# Minibinder mutations against a bacterial acyltransferase

Target, a bacterial acyltransferase or one domain of it: MLVFRPGRSRITIGDRFVGVSRADSTALGVSRPVILRCMNEEAEIRIGDDCGMSGTVICSAVSVTIGHRCLFGADVTIFDTDFHPKEATNRRYAKPVWNEISAPVVIGDDVFVGTRAIIQKGVRIGDGAIIAAGSVVTKDVPPGMSVGGAPAAPIGVVVGDE

Starting minibinder, 94 residues: GIKELNDNTSPEEVIKVAEEVKNQAVKALEKAKSPQEIRSALITIAVIRSMLAHFAEYKGKDKELLEEVEKFDEELKSLAKKYGVDYEEISAFM

This is the structural model for those sequences.
């Protein structure tokens, strides 16, 4: 697992975390180590207890919070920022005002995120939600809801969302 | 294993880690069977290139780190073209 933590940025991981970082360690084809990256000195990543990740990348410019007992399929990508200003000119080289292009990501407890799903800035995913493989999540997901597609939309009711 | 990169990490170590991650992503790209697998591997290279650029600026525009960023940029452009992916989509993660 690779951790990038500039200055006073914070990365907190709960108990019994399982991170799969090697391509030869999973049947699902992980292309990268688990990468937890704080983009600046003020960013935070917090992961609760009993979570599992395989080649997950988290990029945080403000905050990414994950509750307990969450499972992330191979190569899930989570970011709370657009990385760059929306203007096309010099986009890669512009120094961002992080608060203008970023919004916290909050993932509750008992969430399952399918292989290669992408979770975008400002998304809140409620407890017990299921994110189908390959989904691009751009809007909040209520507790117990199953979503899929790009952009993700409701695809069914999750058993146990009571 | 946790590998931490922070303000005290040398340019040499940052480059070593970046090359290791890029090489893993390239191997996965060669085995990719779906557009999602291709995109994931290319995003990985873009994210690591962005980390290199961060360290280059933090280290006072270190020349060795800046040269490595340019090398990653050229490789990412070449790989995006080879696998039929719009480089501008991937560059959004830089």
């Amino acid at each position: 697992m690779l951790v990038f933590r500039p200055g006073r940025s914070r990365i907190t991981i709960g108990d019994r975390f399982v991170g799969v970082s090697r391509a030869d360690s999973t049947a699902l084809g992980v292309s990268r180590p688990v990468i937890l990256r704080c983009m600046n000195e003020e960013a935070e990543i917090r992961i609760g207890d009993d979570c599992g990740m395989s080649g997950t990348v988290i990029c945080s410019a403000v905050s990414v919070t994950i509750g307990h007992r969450c499972l992330f399929g191979a190569d899930v990508t989570i970011f709370d920022t657009d990385f760059h200003p929306k203007e096309a000119t010099n986009r890669r080289y512009a120094k961002p005002v992080w608060n203008e292009i970023s919004a916290p990501v909050v993932i509750g407890d008992d969430v399952f995120v399918g292989t290669r799903a992408i979770i975008q800035k400002g998304v809140r995913i409620g407890d017990g939600a299921i994110i189908a493989a390959g989904s691009v999540v751009t809007k909040d997901v209520p507790p117990g809801m199953s979503v899929g597609g790009a952009p993700a939309a409701p695809i069914g009711v999750v058993v146990g969302d009571e | 294993g946790i590998k931490e990169l922070n303000d005290n990490t040398s340019p040499e170590e940052v480059i070593k880690v970046a090359e290791e991650v890029k090489n893993q992503a390239v191997k996965a790209l060669e085995k990719a069977k779906s557009p999602q697998e291709i995109r994931s591997a290319l995003i990985t290279i873009a994210v690591i290139r962005s980390m290199l650029a961060h360290f280059a600026e933090y280290k006072g525009k270190d020349k060795e780190l800046l040269e490595e960023v340019e090398k990653f940029d050229e490789e990412l452009k070449s790989l995006a073209k080879k696998y039929g992916v719009d480089y501008e989509e991937i560059s959004a993660f830089m």

The site began at the target's N-terminal strand, which paired with the binder's first strand through target M1, V3 and R5. The binder's second helix lay across hydrophobic target residues F4, V57 and C59 and target arginines R32, R37 and R116, while its tail reached target F79, F83 and H84.

All structures and binding effects here came from prediction, and none was measured. Each candidate was compared with the working design, meaning the best one so far.

## N6->D and H54->Q

Applied to the starting binder, N6->D and H54->Q were predicted to benefit binding, and both were carried forward. On the second helix, H54 had only grazed target P6, R37 and M39. Q54 hydrogen-bonded to target R37 and the backbone of C38 and M39, and packed against M39. Binder T44 also gained a hydrogen bond to target S31.

Loop position 6 merely brushed target R5 either way. Glutamine's flexible amide, both donor and acceptor, was therefore the likelier contributor, though it was not tested alone.

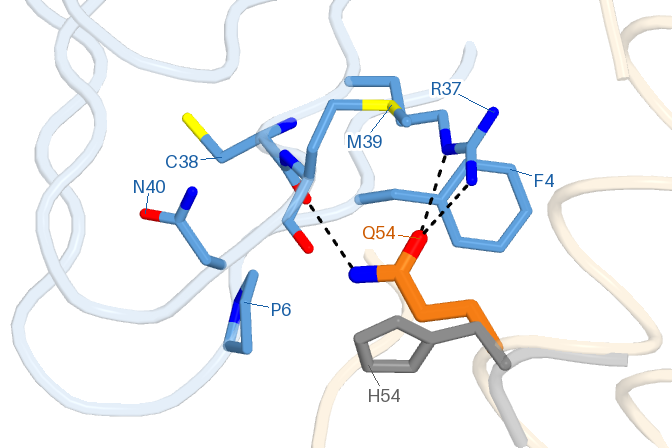
H54->Q near target R37, C38 and M39, with the old side chain gray, the new one orange and target residues blue. Here and below, any dashes link polar atoms that lie close in one sampled model; the text follows the consensus of the predictions, so the two can differ.

## G1->R, E37->K and M51->N

With G1->R, E37->K and M51->N, binding was likely to be far poorer. No reliable complex was predicted, so only the old contacts offered clues. G1 had made a backbone hydrogen bond with target M1. On the second helix, E37 had rested against target R116, and M51 against target F4, I35 and R37. Lysine may have repelled R116, or the short, polar asparagine may have covered the hydrophobic patch poorly.

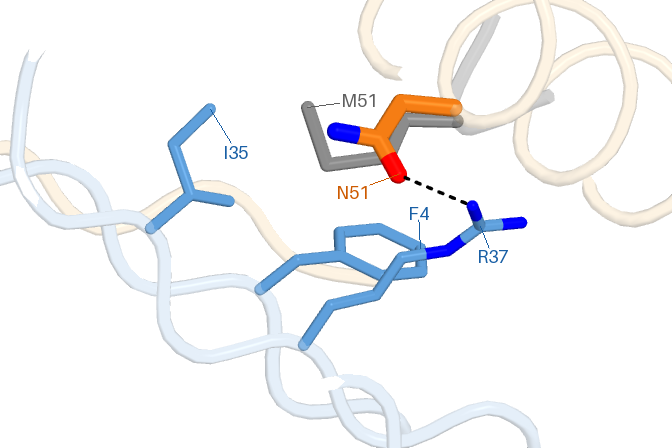
M51->N beside target F4, I35 and R37.

## T44->Y and Q54->E

The binder with T44->Y and Q54->E was expected to bind much less avidly than the working design, and its placement was uncertain. T44, on the second helix, had hydrogen-bonded to target S31 and R32, where a tyrosine ring may have been too large. Glutamate kept the shape of Q54 but lacked its donor group, so it presumably could not bond to backbone carbonyls around target C38 and M39.

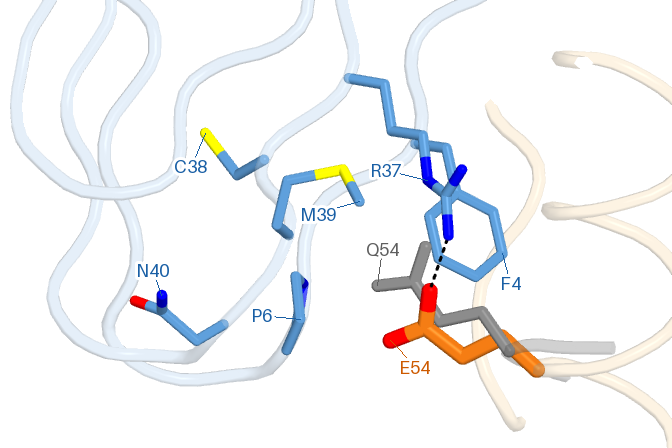
Q54->E beside target R37, C38 and M39.

## I2->V, K3->Y and E57->D

With I2->V, K3->Y and E57->D present, the binder's predicted hold tightened, and all three entered the working design. On the first strand, V2 lay against target M1 as isoleucine had. Y3 kept lysine's backbone bonds to target M1 and V3 and its packing on L2. Position 57, on the second helix, had no stable contact in either form, and binder E4 lost its packing on target V3. Valine and tyrosine both suit strands, but the contacts did not explain the gain.

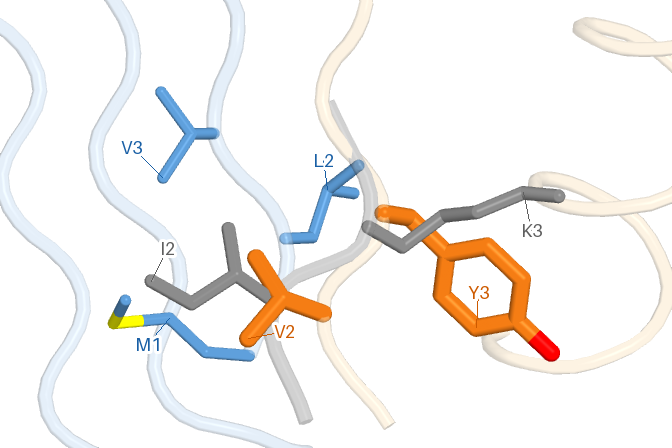
K3->Y and I2->V alongside target M1, L2 and V3.

## E4->M and S50->Y

In the model, E4->M and S50->Y appeared to leave the binder far worse at binding, with no dependable docked structure. Strand residue E4 had only skimmed target V3, whereas S50 on the second helix had hydrogen-bonded to target R37. Crowding R37 with a large ring seemed the more plausible cause, although the two mutations were not separated.

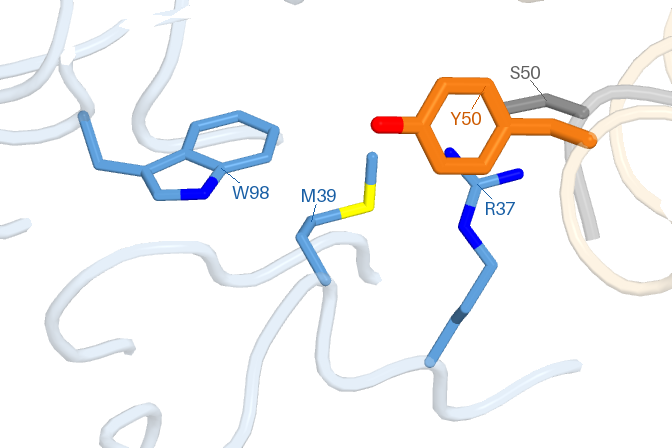
S50->Y near target R37, M39 and W98.

## D7->E and F55->Q

D7->E and F55->Q were together predicted to be beneficial for binding, and both were kept. In the loop after the first strand, E7 preserved aspartate's packing on target P6 and its hydrogen bond to the backbone of target G7, but no longer sat close to the like-charged target E41. On the second helix, Q55 packed against target F4 as phenylalanine had, and nearby binder M51 added contact with target L2. Less repulsion or better packing could have contributed.

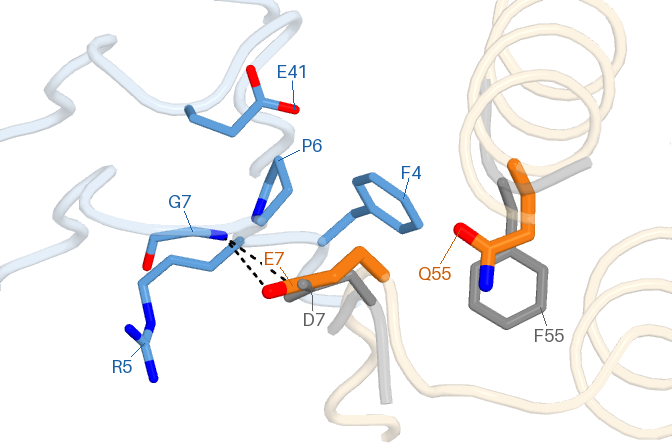
D7->E and F55->Q near target F4, P6, G7 and E41.

## Q36->E and M94->H

When Q36->E and M94->H were made, binding was likely to be comparable, so the working design stood. Position 36 on the second helix leaned on target R116 either way, and the new negative charge formed no salt bridge. At the C-terminus, H94 exchanged methionine's backbone hydrogen bond to target H84 for packing on target F83.

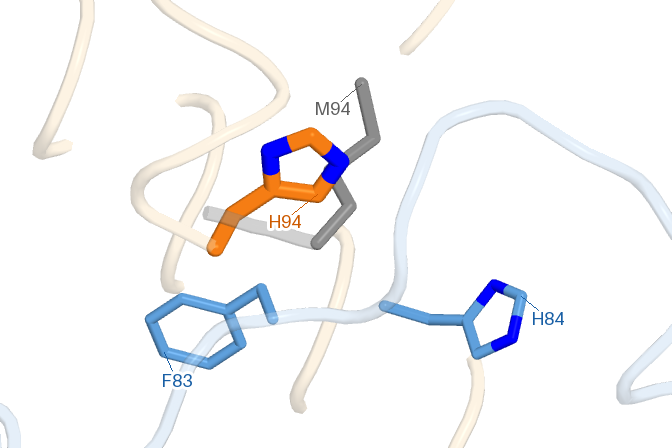
M94->H beside target F83 and H84.

## Y3->T and M94->H

The candidate with Y3->T and M94->H was expected to bind about as avidly as the working design and was not adopted. T3 retained the strand pairing and the packing on target L2, suggesting that the ring was dispensable. H94 lost the bond to target H84 and only brushed that region. Binder E4 gained packing on target V3 and a salt bridge to R5, while binder M51 lost contact with target L2.

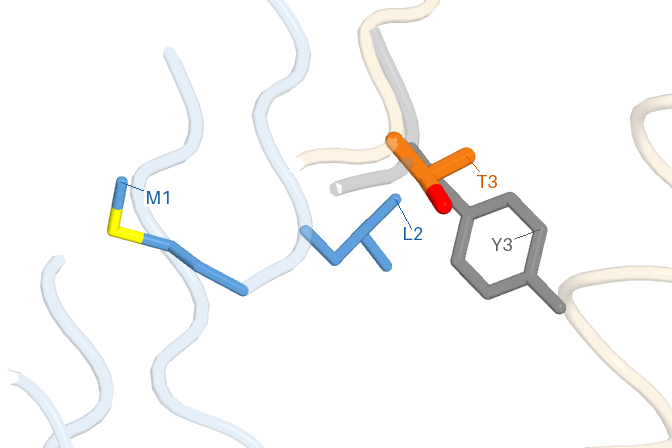
Y3->T alongside target M1 and L2.

## Q36->E, I48->M and M94->H

With Q36->E, I48->M and M94->H, the predicted grip held steady, and the mutations were set aside. E36 still rested on target R116. On the same helix, position 48 traded one hydrophobic partner for another, from target I35 to L2. H94 now hydrogen-bonded to target H84 and packed on H84 and R92, while binder E70 and D73 reached target Y93 and R92, respectively. The varied placements of H94 across candidates suggested a loosely held tail.

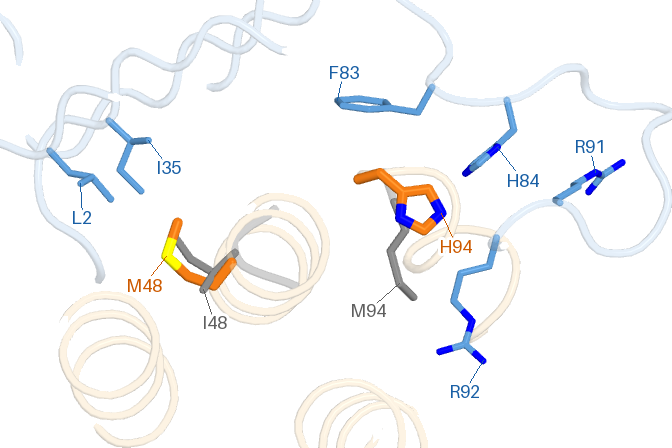
M94->H and I48->M with target L2, I35, H84 and R92.

## G1->S and Y3->T

G1->S and Y3->T appeared to leave the modelled binder no better or worse at binding, and neither was retained. Both positions kept their backbone bonds to the target's first strand, as expected of pairing that uses main-chain atoms. Binder E4 again reached target V3 and R5, binder R39 met target I118, and binder M51 drew away from target L2.

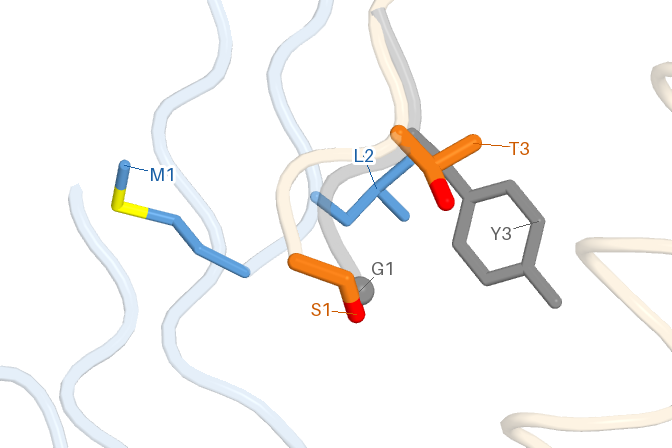
Y3->T and G1->S alongside target M1 and L2.

## N8->K and K61->G

N8->K and K61->G were predicted to be neutral for binding and were left out. Neither loop position had a lasting target contact before or after. Binder E7 moved close to target E41 without evident cost, which weakened charge relief as an explanation for the earlier gain with D7->E and F55->Q.

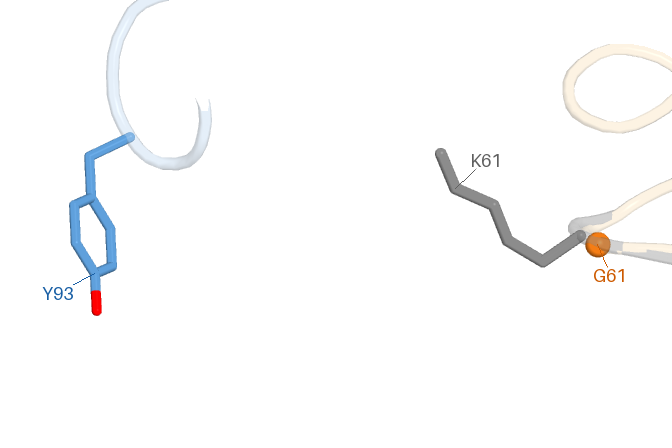
K61->G with target Y93.

## A28->S and E70->D

With A28->S and E70->D, binding was likely to stay much the same, and the working design was unchanged. On the first helix, S28 sat against target S31 just as alanine had, its hydroxyl adding no hydrogen bond. Position 70, on the third helix, made no consistent contact with either acidic side chain.

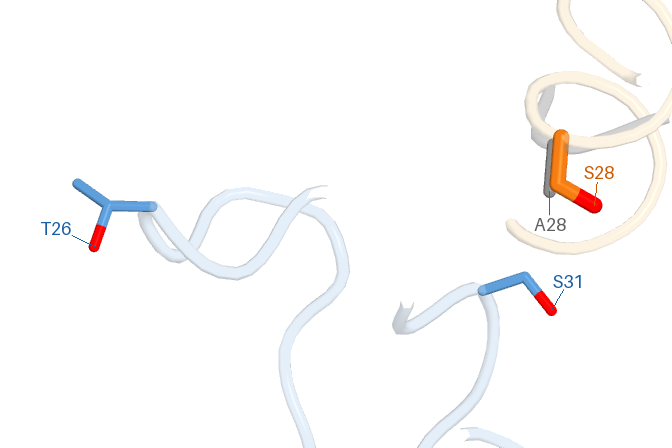
A28->S near target T26 and S31.

## Y3->T, S50->D and S91->P

The binder with Y3->T, S50->D and S91->P was expected to match the working design in avidity, and did not replace it. T3 again preserved the strand contacts. D50 replaced serine's hydrogen bonds to target R37 with packing and a salt bridge, a natural role for a small acid.

Position 91 in the last helix stayed clear of the target, but proline may have shifted the tail. Binder A92 met target F83, while binder F93 and M94 lost contact with target F79 and H84, respectively. Binder M51 also lost target L2, so gains and losses may have cancelled.

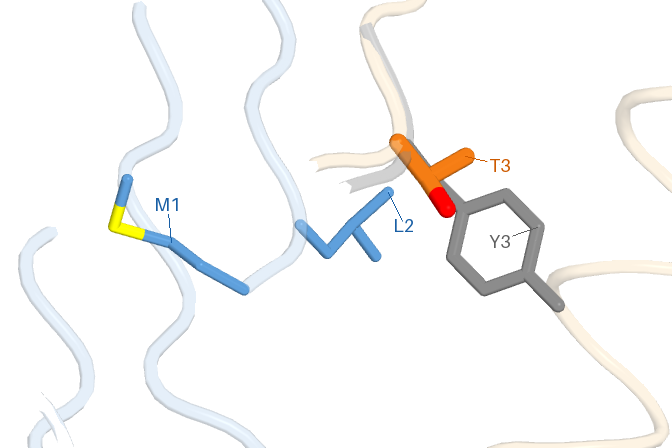
Y3->T next to target M1 and L2.

## K31->R and E70->N

With K31->R and E70->N in place, the predicted hold neither tightened nor loosened, and neither mutation was kept. On the first helix, arginine just reached target A23, where lysine had made no regular contact. Position 70 remained disengaged without its charge. Both seemed too peripheral to matter much.

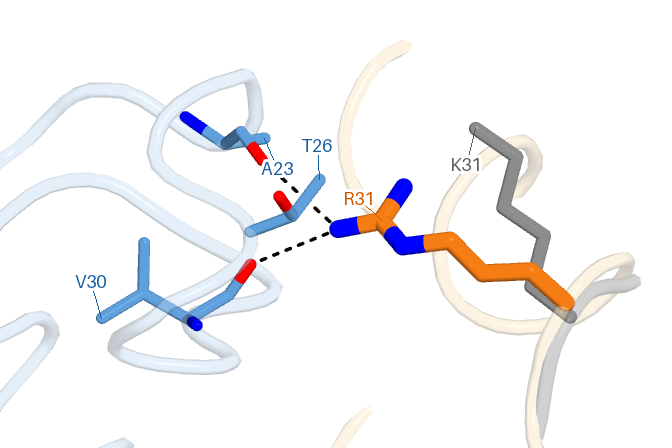
K31->R near target A23, T26 and V30.

## M51->Y and K61->M

In the model, M51->Y and K61->M appeared to make binding far worse. M51 had spanned target L2, F4 and R37, but tyrosine kept only F4. Neighboring contacts went too: binder L5 with target L2, binder V47 with target C59, and the backbone bond from binder S50 to target R37. Binder E7 approached target E41, and binder E4's regained contacts with target V3 and R5 did not compensate.

Loop position 61 stayed off the target, which pointed toward position 51. A rigid ring probably fitted this patch less well than flexible methionine.

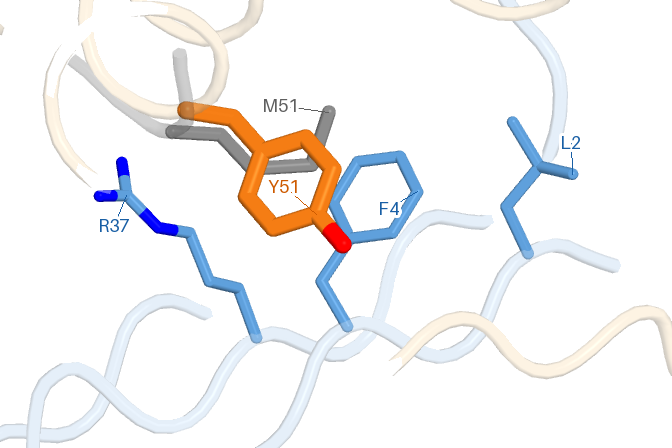
M51->Y beside target L2, F4 and R37.

## S50->I and Q54->E

S50->I and Q54->E were predicted to be severely detrimental to binding, and no trustworthy arrangement emerged. Both original residues had hydrogen-bonded to target R37, and Q54 had also bonded to the backbone of target C38 and M39 and packed on F4 and M39. Isoleucine removed a hydroxyl and added branched bulk, while glutamate again removed the amide donor. Q54->E had now featured in two large predicted losses, but never alone.

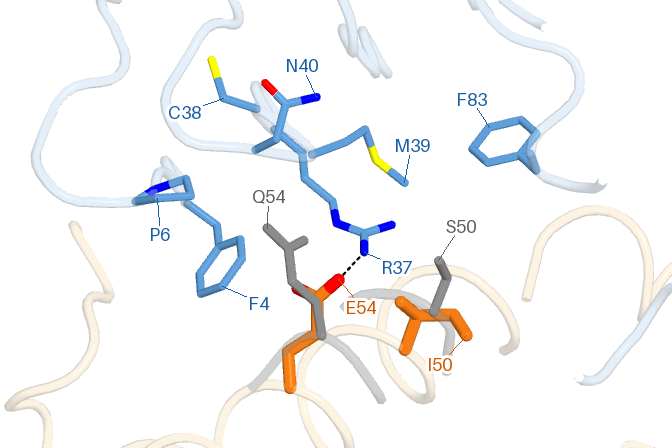
Q54->E and S50->I around target R37, C38 and M39.

## E7->M and Q24->T

With E7->M and Q24->T, binding was likely to be much poorer. M7 gave up glutamate's contacts with target P6 and G7, and binder L5 lost its backbone bond to target R5, suggesting that the end of the paired strand had frayed. On the first helix, the shorter T24 kept target A23 but no longer reached S31 or R32. Binder M51 also lost target L2 and R37. Added contacts from binder V2 and E4 to the target's first strand did not offset this, and either mutation could have been responsible.

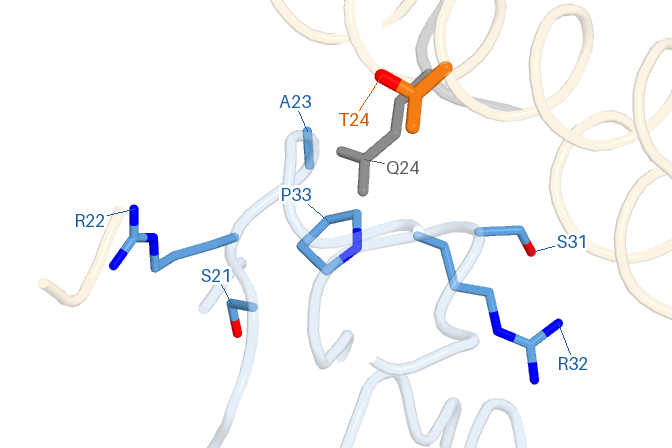
Q24->T near target A23, S31 and R32.

## The final design

The best design overall carried I2->V, K3->Y, N6->D, D7->E, H54->Q, F55->Q and E57->D. It was predicted to bind far better than the starting binder, with a confidently modelled interface.

Final sequence: GVYELDENTSPEEVIKVAEEVKNQAVKALEKAKSPQEIRSALITIAVIRSMLAQQADYKGKDKELLEEVEKFDEELKSLAKKYGVDYEEISAFM

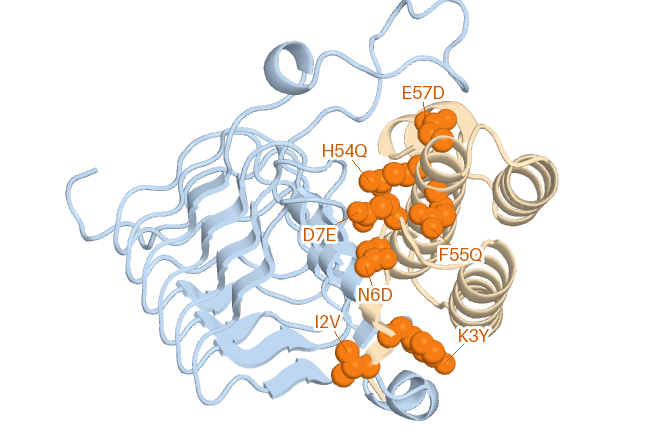
The final complex, with the target pale blue, the binder pale orange and side chains that differ from the start as orange spheres.

## What the target wants from a binder

The predictions favored a binder strand paired with target M1, V3 and R5. Its side chains had some freedom, with glycine or serine at binder position 1 and tyrosine or threonine at 3. Just beyond it, an acidic residue at 7 held the backbone of target G7.

The second helix appeared to carry much of the interface. Around target R37, the predictions favored a small polar residue at binder position 50, either serine or aspartate, and glutamine at 54 to bond with the target backbone. Flexible methionine suited 51, covering target L2 and F4. Binder T44 and Q24 met target R32, V47 covered target V57, C59 and F79, and Q55 and Y58 lay against target F4.

The mutations to avoid, judged only in combination, were tyrosine at binder position 44, tyrosine or isoleucine at 50, asparagine or tyrosine at 51, glutamate at 54, methionine at 7, threonine at 24 and lysine at 37, opposite target R116. Changes at the tail and the rim of the site brought little predicted benefit, even when they added contacts.